User: The target is the FlgD/Vpr Ig-like domain-containing protein from a candidate division KSB1 bacterium.

Target sequence: MARRLHDPGDLPKSFDDEEVISDQSPVTSYELSQNYPNPFNPSTTISFQLPVISEVLLSIFNTNGQLVKKLAAGEMGPGRHNLVWDATDARGQRVASGVYLYVLKAGDPSAGSGRGFTAQRKLVLMK

Starting minibinder: PLISPEMRENARNFYQENKDLSKEELLSIFGELMKERASSPEQYEAAMRLFEEIIEEGEAAAAQ

Modelled complex:
């Protein structure tokens, strides 16, 4: 699949056509998607997108600000990721119906914490 | 008594869990939680003032 089209080794300025190659384009930005289904019972899928290998933390909080669970922690490769939350806390106990917040922190671990990507969204559990 | 001891402790723990975030990010996320949690505009404002103090205390301790 390479054919970088024939052009002299390096990317010429005619590479201004990058928009037309969207099917072959890698993921180019960090993104946190709304969970689906929402409201949910008994489980929901949380999706996010990493443009490069990243150190990731995805945490769920209740409305009191208490940490419920870390759904992902550690290094993850580029691309789209899907995680399932089954409405359990870190001890495996099911949590109460209501609103929760999920927070994605992601970024190059060598770049320092203040320059990472952060996003959050609310989800609704209806048992 | 707008802020219970439990709310105060929860705010401190939330800061400790998220102290890698900027003050602006911390206030934004905590604000979303308090929009769901607070029972009045006055409690919301008191909680946000408390959390800002917690951030400032945490930043000052880190500078030591």
């Amino acid at each position: 699949m390479a054919r970088r089209l024939h052009d002299p080794g390096d990317l010429p300025k005619s590479f201004d056509d990058e928009e037309v190659i969207s099917d072959q384009s890698p993921v180019t930005s960090y993104e946190l998607s709304q969970n689906y289904p929402n409201p949910f019972n008994p489980s929901t899928t949380i999706s996010f997108q990493l443009p490069v290998i990243s150190e990731v933390l995805l945490s769920i909080f209740n409305t009191n600000g208490q940490l419920v669970k870390k759904l992902a922690a550690g290094e993850m490769g580029p691309g789209r990721h899907n995680l399932v939350w089954d409405a359990t806390d870190a001890r495996g106990q099911r949590v109460a119906s209501g609103v929760y917040l999920y927070v994605l922190k992601a970024g190059d671990p060598s770049a320092g914490s203040g320059r990472g990507f952060t996003a959050q969204r609310k989800l609704v559990l209806m048992k | 008594p707008l802020i219970s001891p439990e709310m105060r402790e929860n705010a401190r723990n939330f800061y400790q869990e998220n102290k890698d975030l900027s003050k602006e990010e911390l206030l934004s996320i905590f604000g979303e939680l308090m929009k769901e949690r607070a029972s009045s505009p006055e409690q919301y404002e008191a909680a946000m003032r408390l959390f800002e103090e917690i951030i400032e205390e945490g930043e000052a301790a880190a500078a030591q």

Every verdict on binding here rests on predicted structures, so structures and outcomes alike are computed, not measured.

The first trial is R37→N in the binder's second helix, where arginine packs against target T63 and hydrogen-bonds to target N64. How does it fare?

Reply: It ranks worse, so the starting sequence remains the working design. Asparagine keeps both interactions, though binder D20 stops packing against target K105. Arginine's length or charge may matter beyond the hydrogen bond.

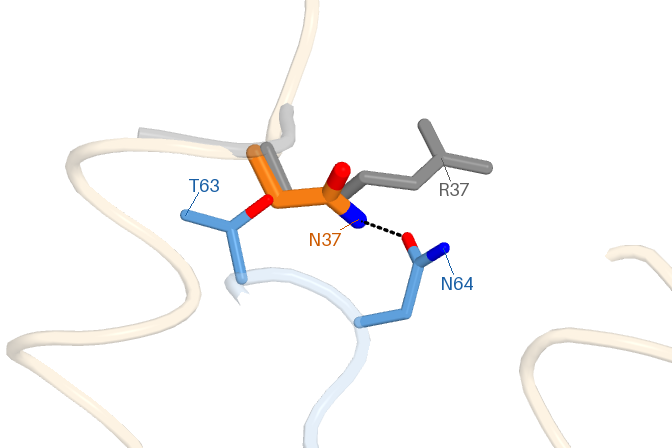
R37→N beside target T63 and N64, with the old side chain gray, the new one orange and target residues blue. In every panel, a dashed line is a polar contact in that particular model; the text goes by what most predictions agree on, which may be fewer bonds.

User: What about F14→E? This phenylalanine in the first helix rests against target F61 and G65.

Reply: The calculation strongly disfavors it and finds no reliable binding pose. A carboxylate is probably a poor substitute for a ring covering a nonpolar patch.

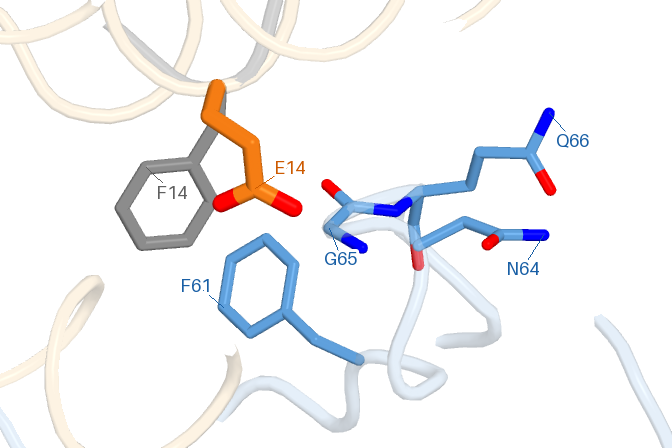
F14→E, overlaid on the earlier pose, with target F61, N64, G65 and Q66.

User: And Y44→F, in the third helix, where tyrosine has no lasting contact with the target?

Reply: That ranks better and enters the working design. Phenylalanine makes no lasting contact either, so the interface doesn't explain the gain.

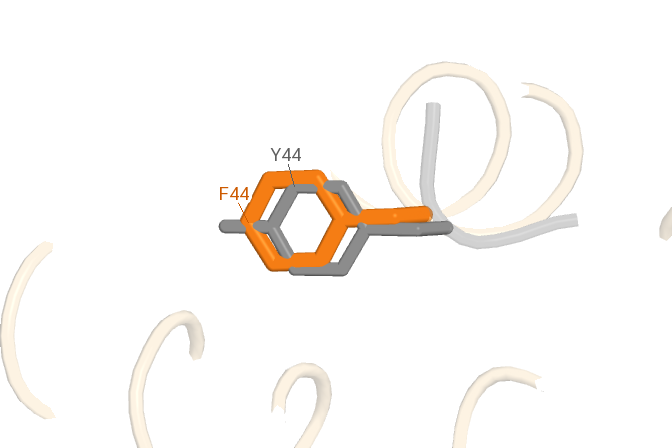
Y44→F, with no target residue near enough to draw.

User: Next come P1→E and E32→T together. The terminal proline has no steady target contact, while E32, in the second helix, packs and forms a salt bridge with target K122.

Reply: The pair is predicted to be beneficial, and both are carried forward. E1 stays out of the interface. T32 gives up the salt bridge but packs against target L101 and K122 and hydrogen-bonds to Q120. A compact polar residue may suit this stretch of strands, though neither replacement can be credited alone.

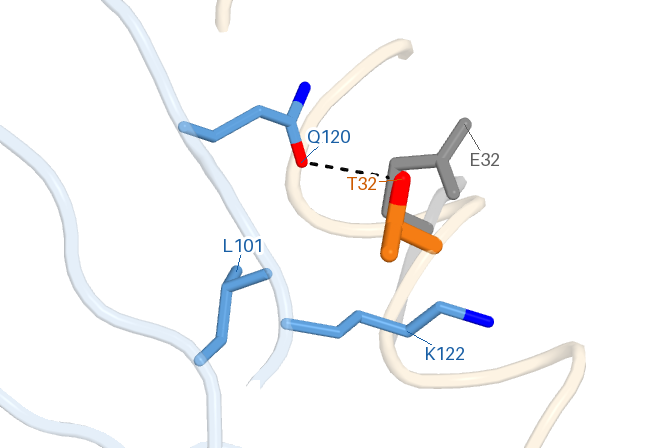
E32→T with target L101, Q120 and K122.

User: How does R37→Q do, given arginine's contacts with target T63 and N64?

Reply: It ranks worse than the working design. Glutamine preserves the packing and hydrogen bond, while binder E17 loses a backbone hydrogen bond to target K105. As with asparagine, a neutral amide seems an incomplete substitute.

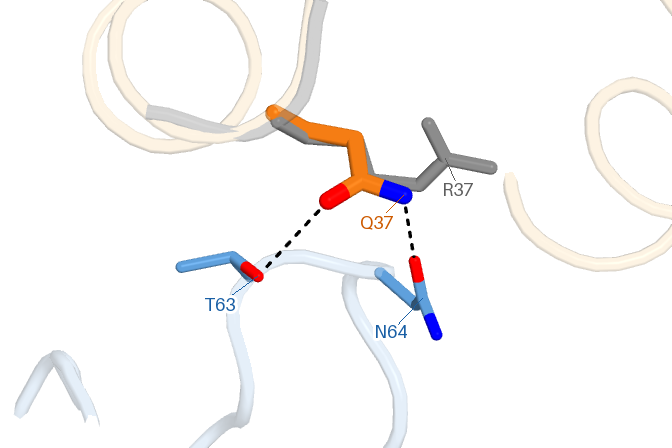
R37→Q with target T63 and N64.

User: What happens with T32→Y? Threonine touches target L101 and K122 and hydrogen-bonds to Q120.

Reply: It ranks far worse. Tyrosine spreads across target L101, Q120, R121 and K122 but lacks the hydrogen bond, and binder R37 comes away from target T63. The bulky ring may disturb how the helix sits.

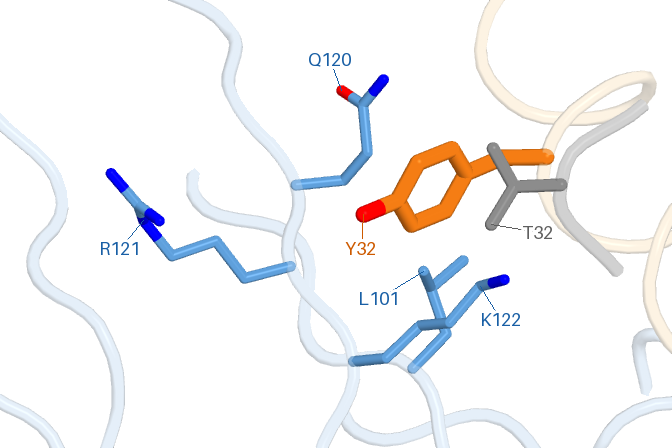
T32→Y with target L101, Q120, R121 and K122.

User: Now take E17→K with E36→S. In the first helix, E17 packs on target F61, salt-bridges to K70 and has a backbone hydrogen bond with K105. In the second, E36 lies against target T63, V99 and K122, salt-bridging to that lysine.

Reply: Together they are predicted to be strongly deleterious, leaving no dependable pose. Both acidic partners for the target's lysines disappear, and a positive charge near K70 could add repulsion. Their separate effects are unknown.

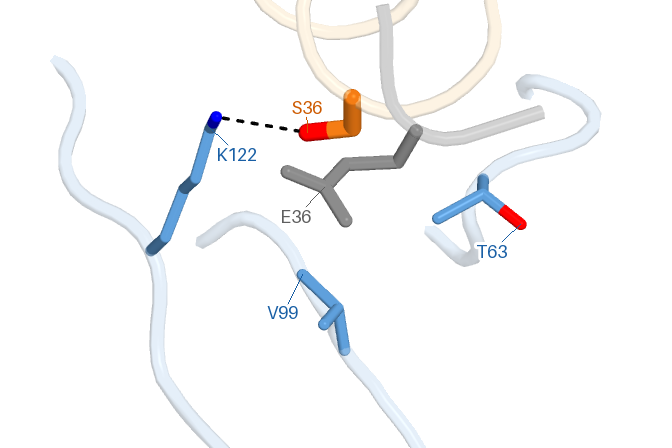
E36→S with target T63, V99 and K122.

User: What about N10→Q with M34→H? N10, in the first helix, packs and hydrogen-bonds with target Q66; M34, in the second, only grazes target T63.

Reply: This pair is heavily disfavored, and the binder cannot be placed with confidence. The longer amide might misalign with Q66, or histidine might upset the binder's own packing.

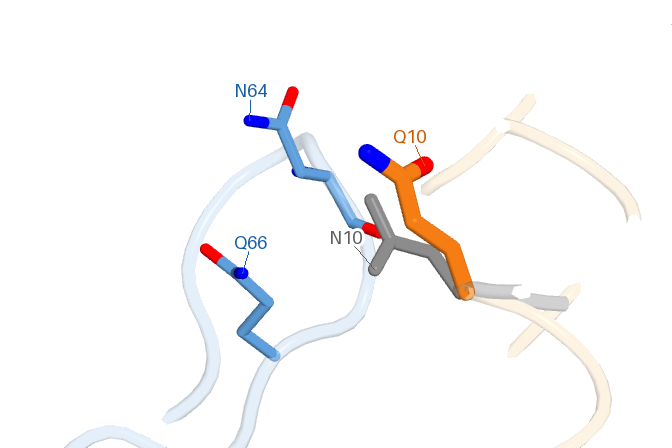
N10→Q with target N64 and Q66.

User: And I29→K? This isoleucine in the second helix sits against target V103 and Q120.

Reply: It ranks far worse, with no convincing pose. The likely cost is putting a charge where a branched hydrocarbon covers the target's valine.

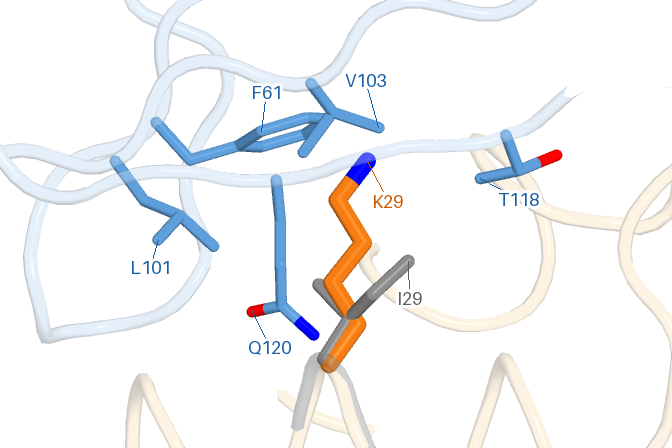
I29→K, overlaid on the earlier pose, with target F61, L101, V103, T118 and Q120.

User: The next trial combines T32→V and L33→E. Both old residues touch target L101, and T32 also contacts K122 and hydrogen-bonds to Q120.

Reply: The calculation strongly disfavors the combination and yields no trustworthy complex. Valine lacks threonine's hydroxyl, while glutamate brings charge to a hydrophobic contact. Either could be responsible.

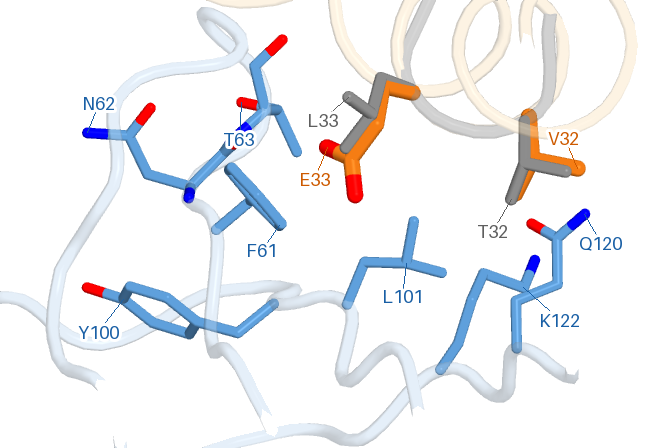
T32→V and L33→E, overlaid on the earlier pose, with target F61, N62, T63, Y100, L101, Q120 and K122.

User: How about R37→L, replacing the arginine that meets target T63 and N64?

Reply: It is predicted to be strongly deleterious, and no reliable pose emerges. Leucine's side chain cannot hydrogen-bond to N64, which may be why it suits this polar loop so poorly.

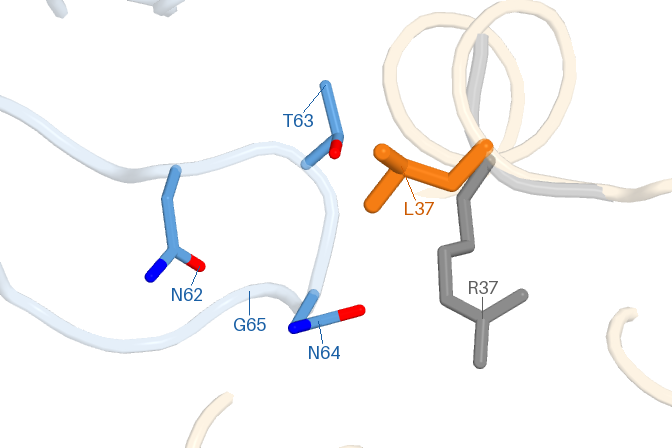
R37→L, overlaid on the earlier pose, with target N62, T63, N64 and G65.

User: What if F14→L accompanies R37→V? F14 covers target F61 and G65, and R37 engages target T63 and N64.

Reply: That ranks far worse. L14 still touches F61 and G65, and V37 still touches T63, but the N64 hydrogen bond is gone and binder I29 leaves target Q120. The drop fits the other results at position 37, so leucine at 14 cannot be judged separately.

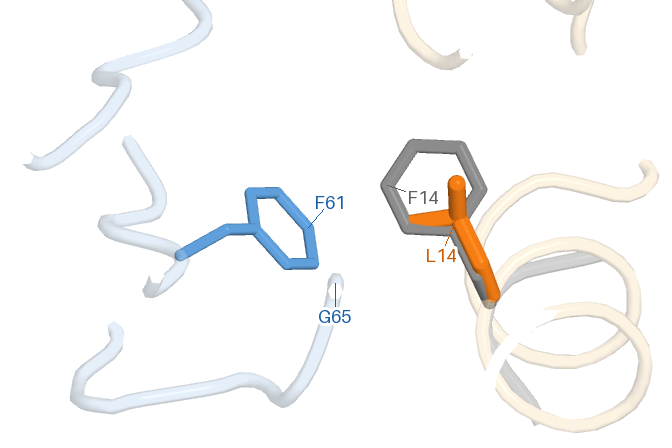
F14→L with target F61 and G65.

User: Next are D20→E and E25→N. D20, in the loop between the first two helices, salt-bridges to target K105; E25, in the second helix, just brushes target T118.

Reply: The pair ranks worse. E20 keeps the salt bridge and adds a backbone hydrogen bond with target G114, while N25 packs against T118. However, binder N10 and N18 lose their hydrogen bonds to target Q66 and K105, respectively, perhaps outweighing those gains.

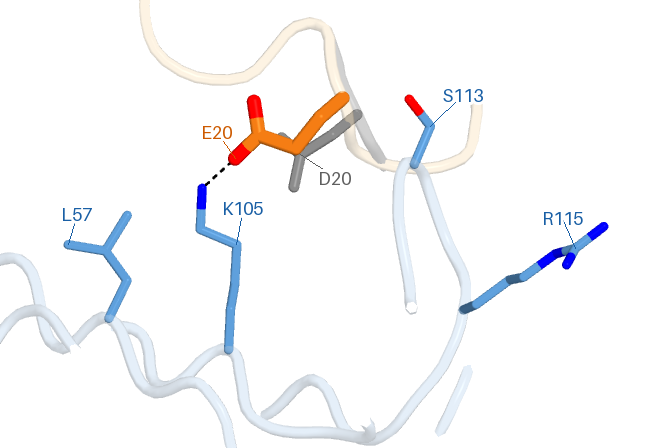
D20→E with target L57, K105, S113 and R115.

User: And R37→Y, in place of arginine's packing on target T63 and hydrogen bond to N64?

Reply: It is strongly disfavored by the calculation. Tyrosine lies against both residues without that hydrogen bond. Elsewhere, binder S28 gains a backbone hydrogen bond with target Q120, but binder N10, E17 and L21 each lose an interaction. The rigid ring may shift the whole binder.

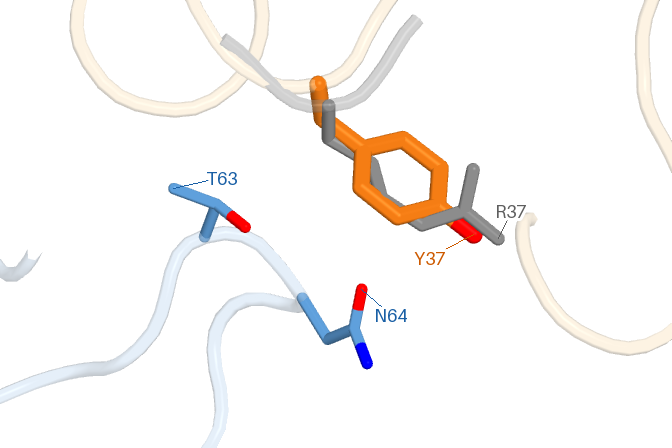
R37→Y with target T63 and N64.

User: What does E25→T do alone? The glutamate makes only glancing contact with target T118.

Reply: It is predicted to be deleterious. Threonine packs against T118, but binder E17 loses its backbone hydrogen bond to target K105. The contacts offer no clear cause, though closer packing at T118 evidently doesn't guarantee a gain.

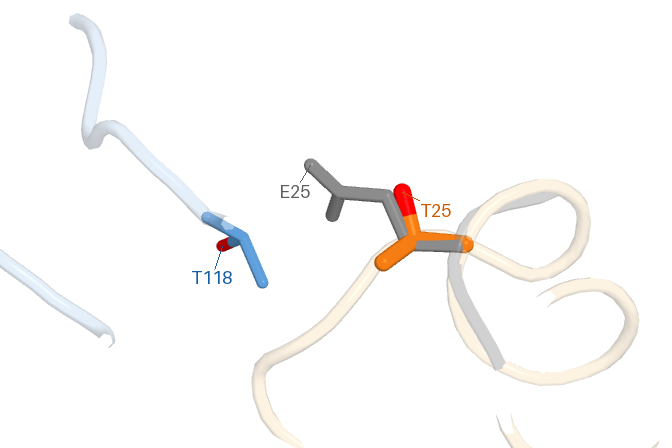
E25→T with target T118.

User: How about E17→F? The glutamate touches target F61, salt-bridges to K70 and has the backbone hydrogen bond with K105.

Reply: The calculation favors it, and it joins the working design. Phenylalanine keeps the backbone hydrogen bond and packs against target L57, S59, F61, L67 and K70. Covering this largely nonpolar patch probably repays the lost salt bridge.

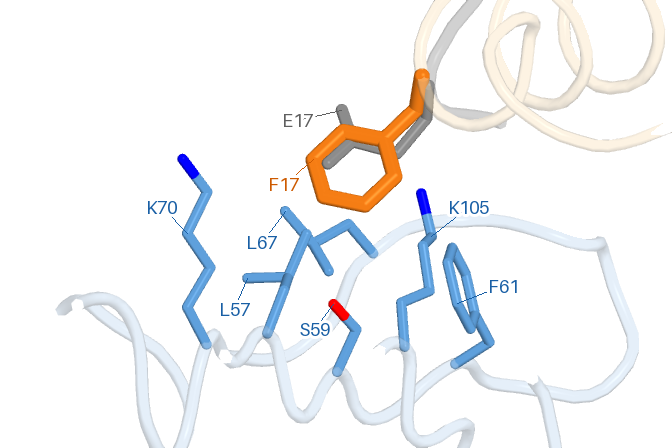
E17→F with target L57, S59, F61, L67, K70 and K105.

User: And N10→G with D20→M? N10 packs and hydrogen-bonds with target Q66, while D20 packs and salt-bridges with target K105.

Reply: They rank far worse. G10 only skims target N64, and M20 has no stable target contact. Both polar anchors are lost, and glycine may also loosen the helix, but their shares of the drop cannot be separated.

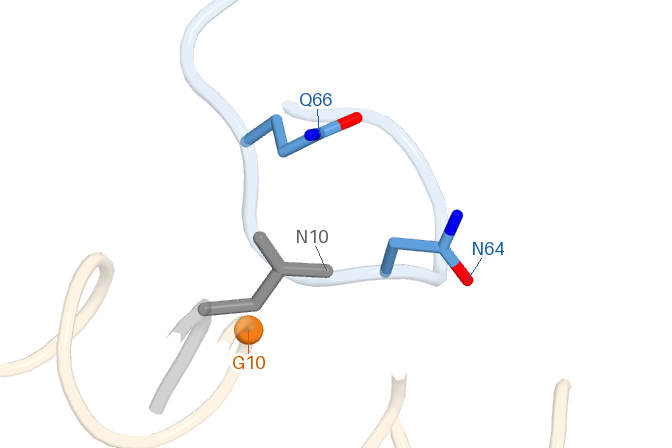
N10→G with target N64 and Q66.

User: Which design comes out best overall, and what does this target want from a binder?

Reply: The best carries P1→E, E17→F, E32→T and Y44→F. It ranks far better than the start, with a confidently predicted interface.

Final sequence: ELISPEMRENARNFYQFNKDLSKEELLSIFGTLMKERASSPEQFEAAMRLFEEIIEEGEAAAAQ

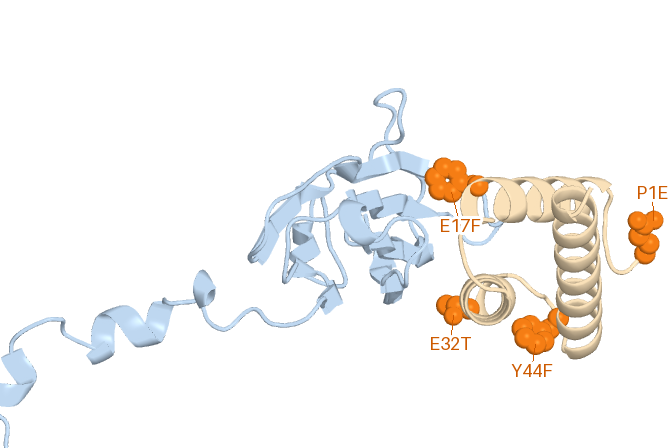
The final complex, with the target pale blue, the binder pale orange and side chains that differ from the start shown as orange spheres.

The predictions favor a hydrophobic center presented by the binder's first two helices. Binder F14 and F17 cover the patch around target F61, while binder I29 and L33 meet target V103 and L101. Position 32 appears to suit a small polar side chain such as threonine, which hydrogen-bonds to target Q120.

Around that center, they favor keeping specific polar partners. Binder R37 outranks every alternative tried at the target's T63–N64 loop. Binder N10 pairs with target Q66, N18 and D20 with target K105, and E36 with target K122, though none of those binder residues is tested alone. Binder E25 and S28 also hydrogen-bond to target T118 and Q120, respectively, in the final model.

The predictions argue against charge at binder positions 14 and 29, and probably 33, against a bulky ring at 32, and against nonpolar or aromatic replacements at 37. They allow trading a salt bridge for broad nonpolar packing, as at position 17, but extra contact alone does not assure better predicted binding.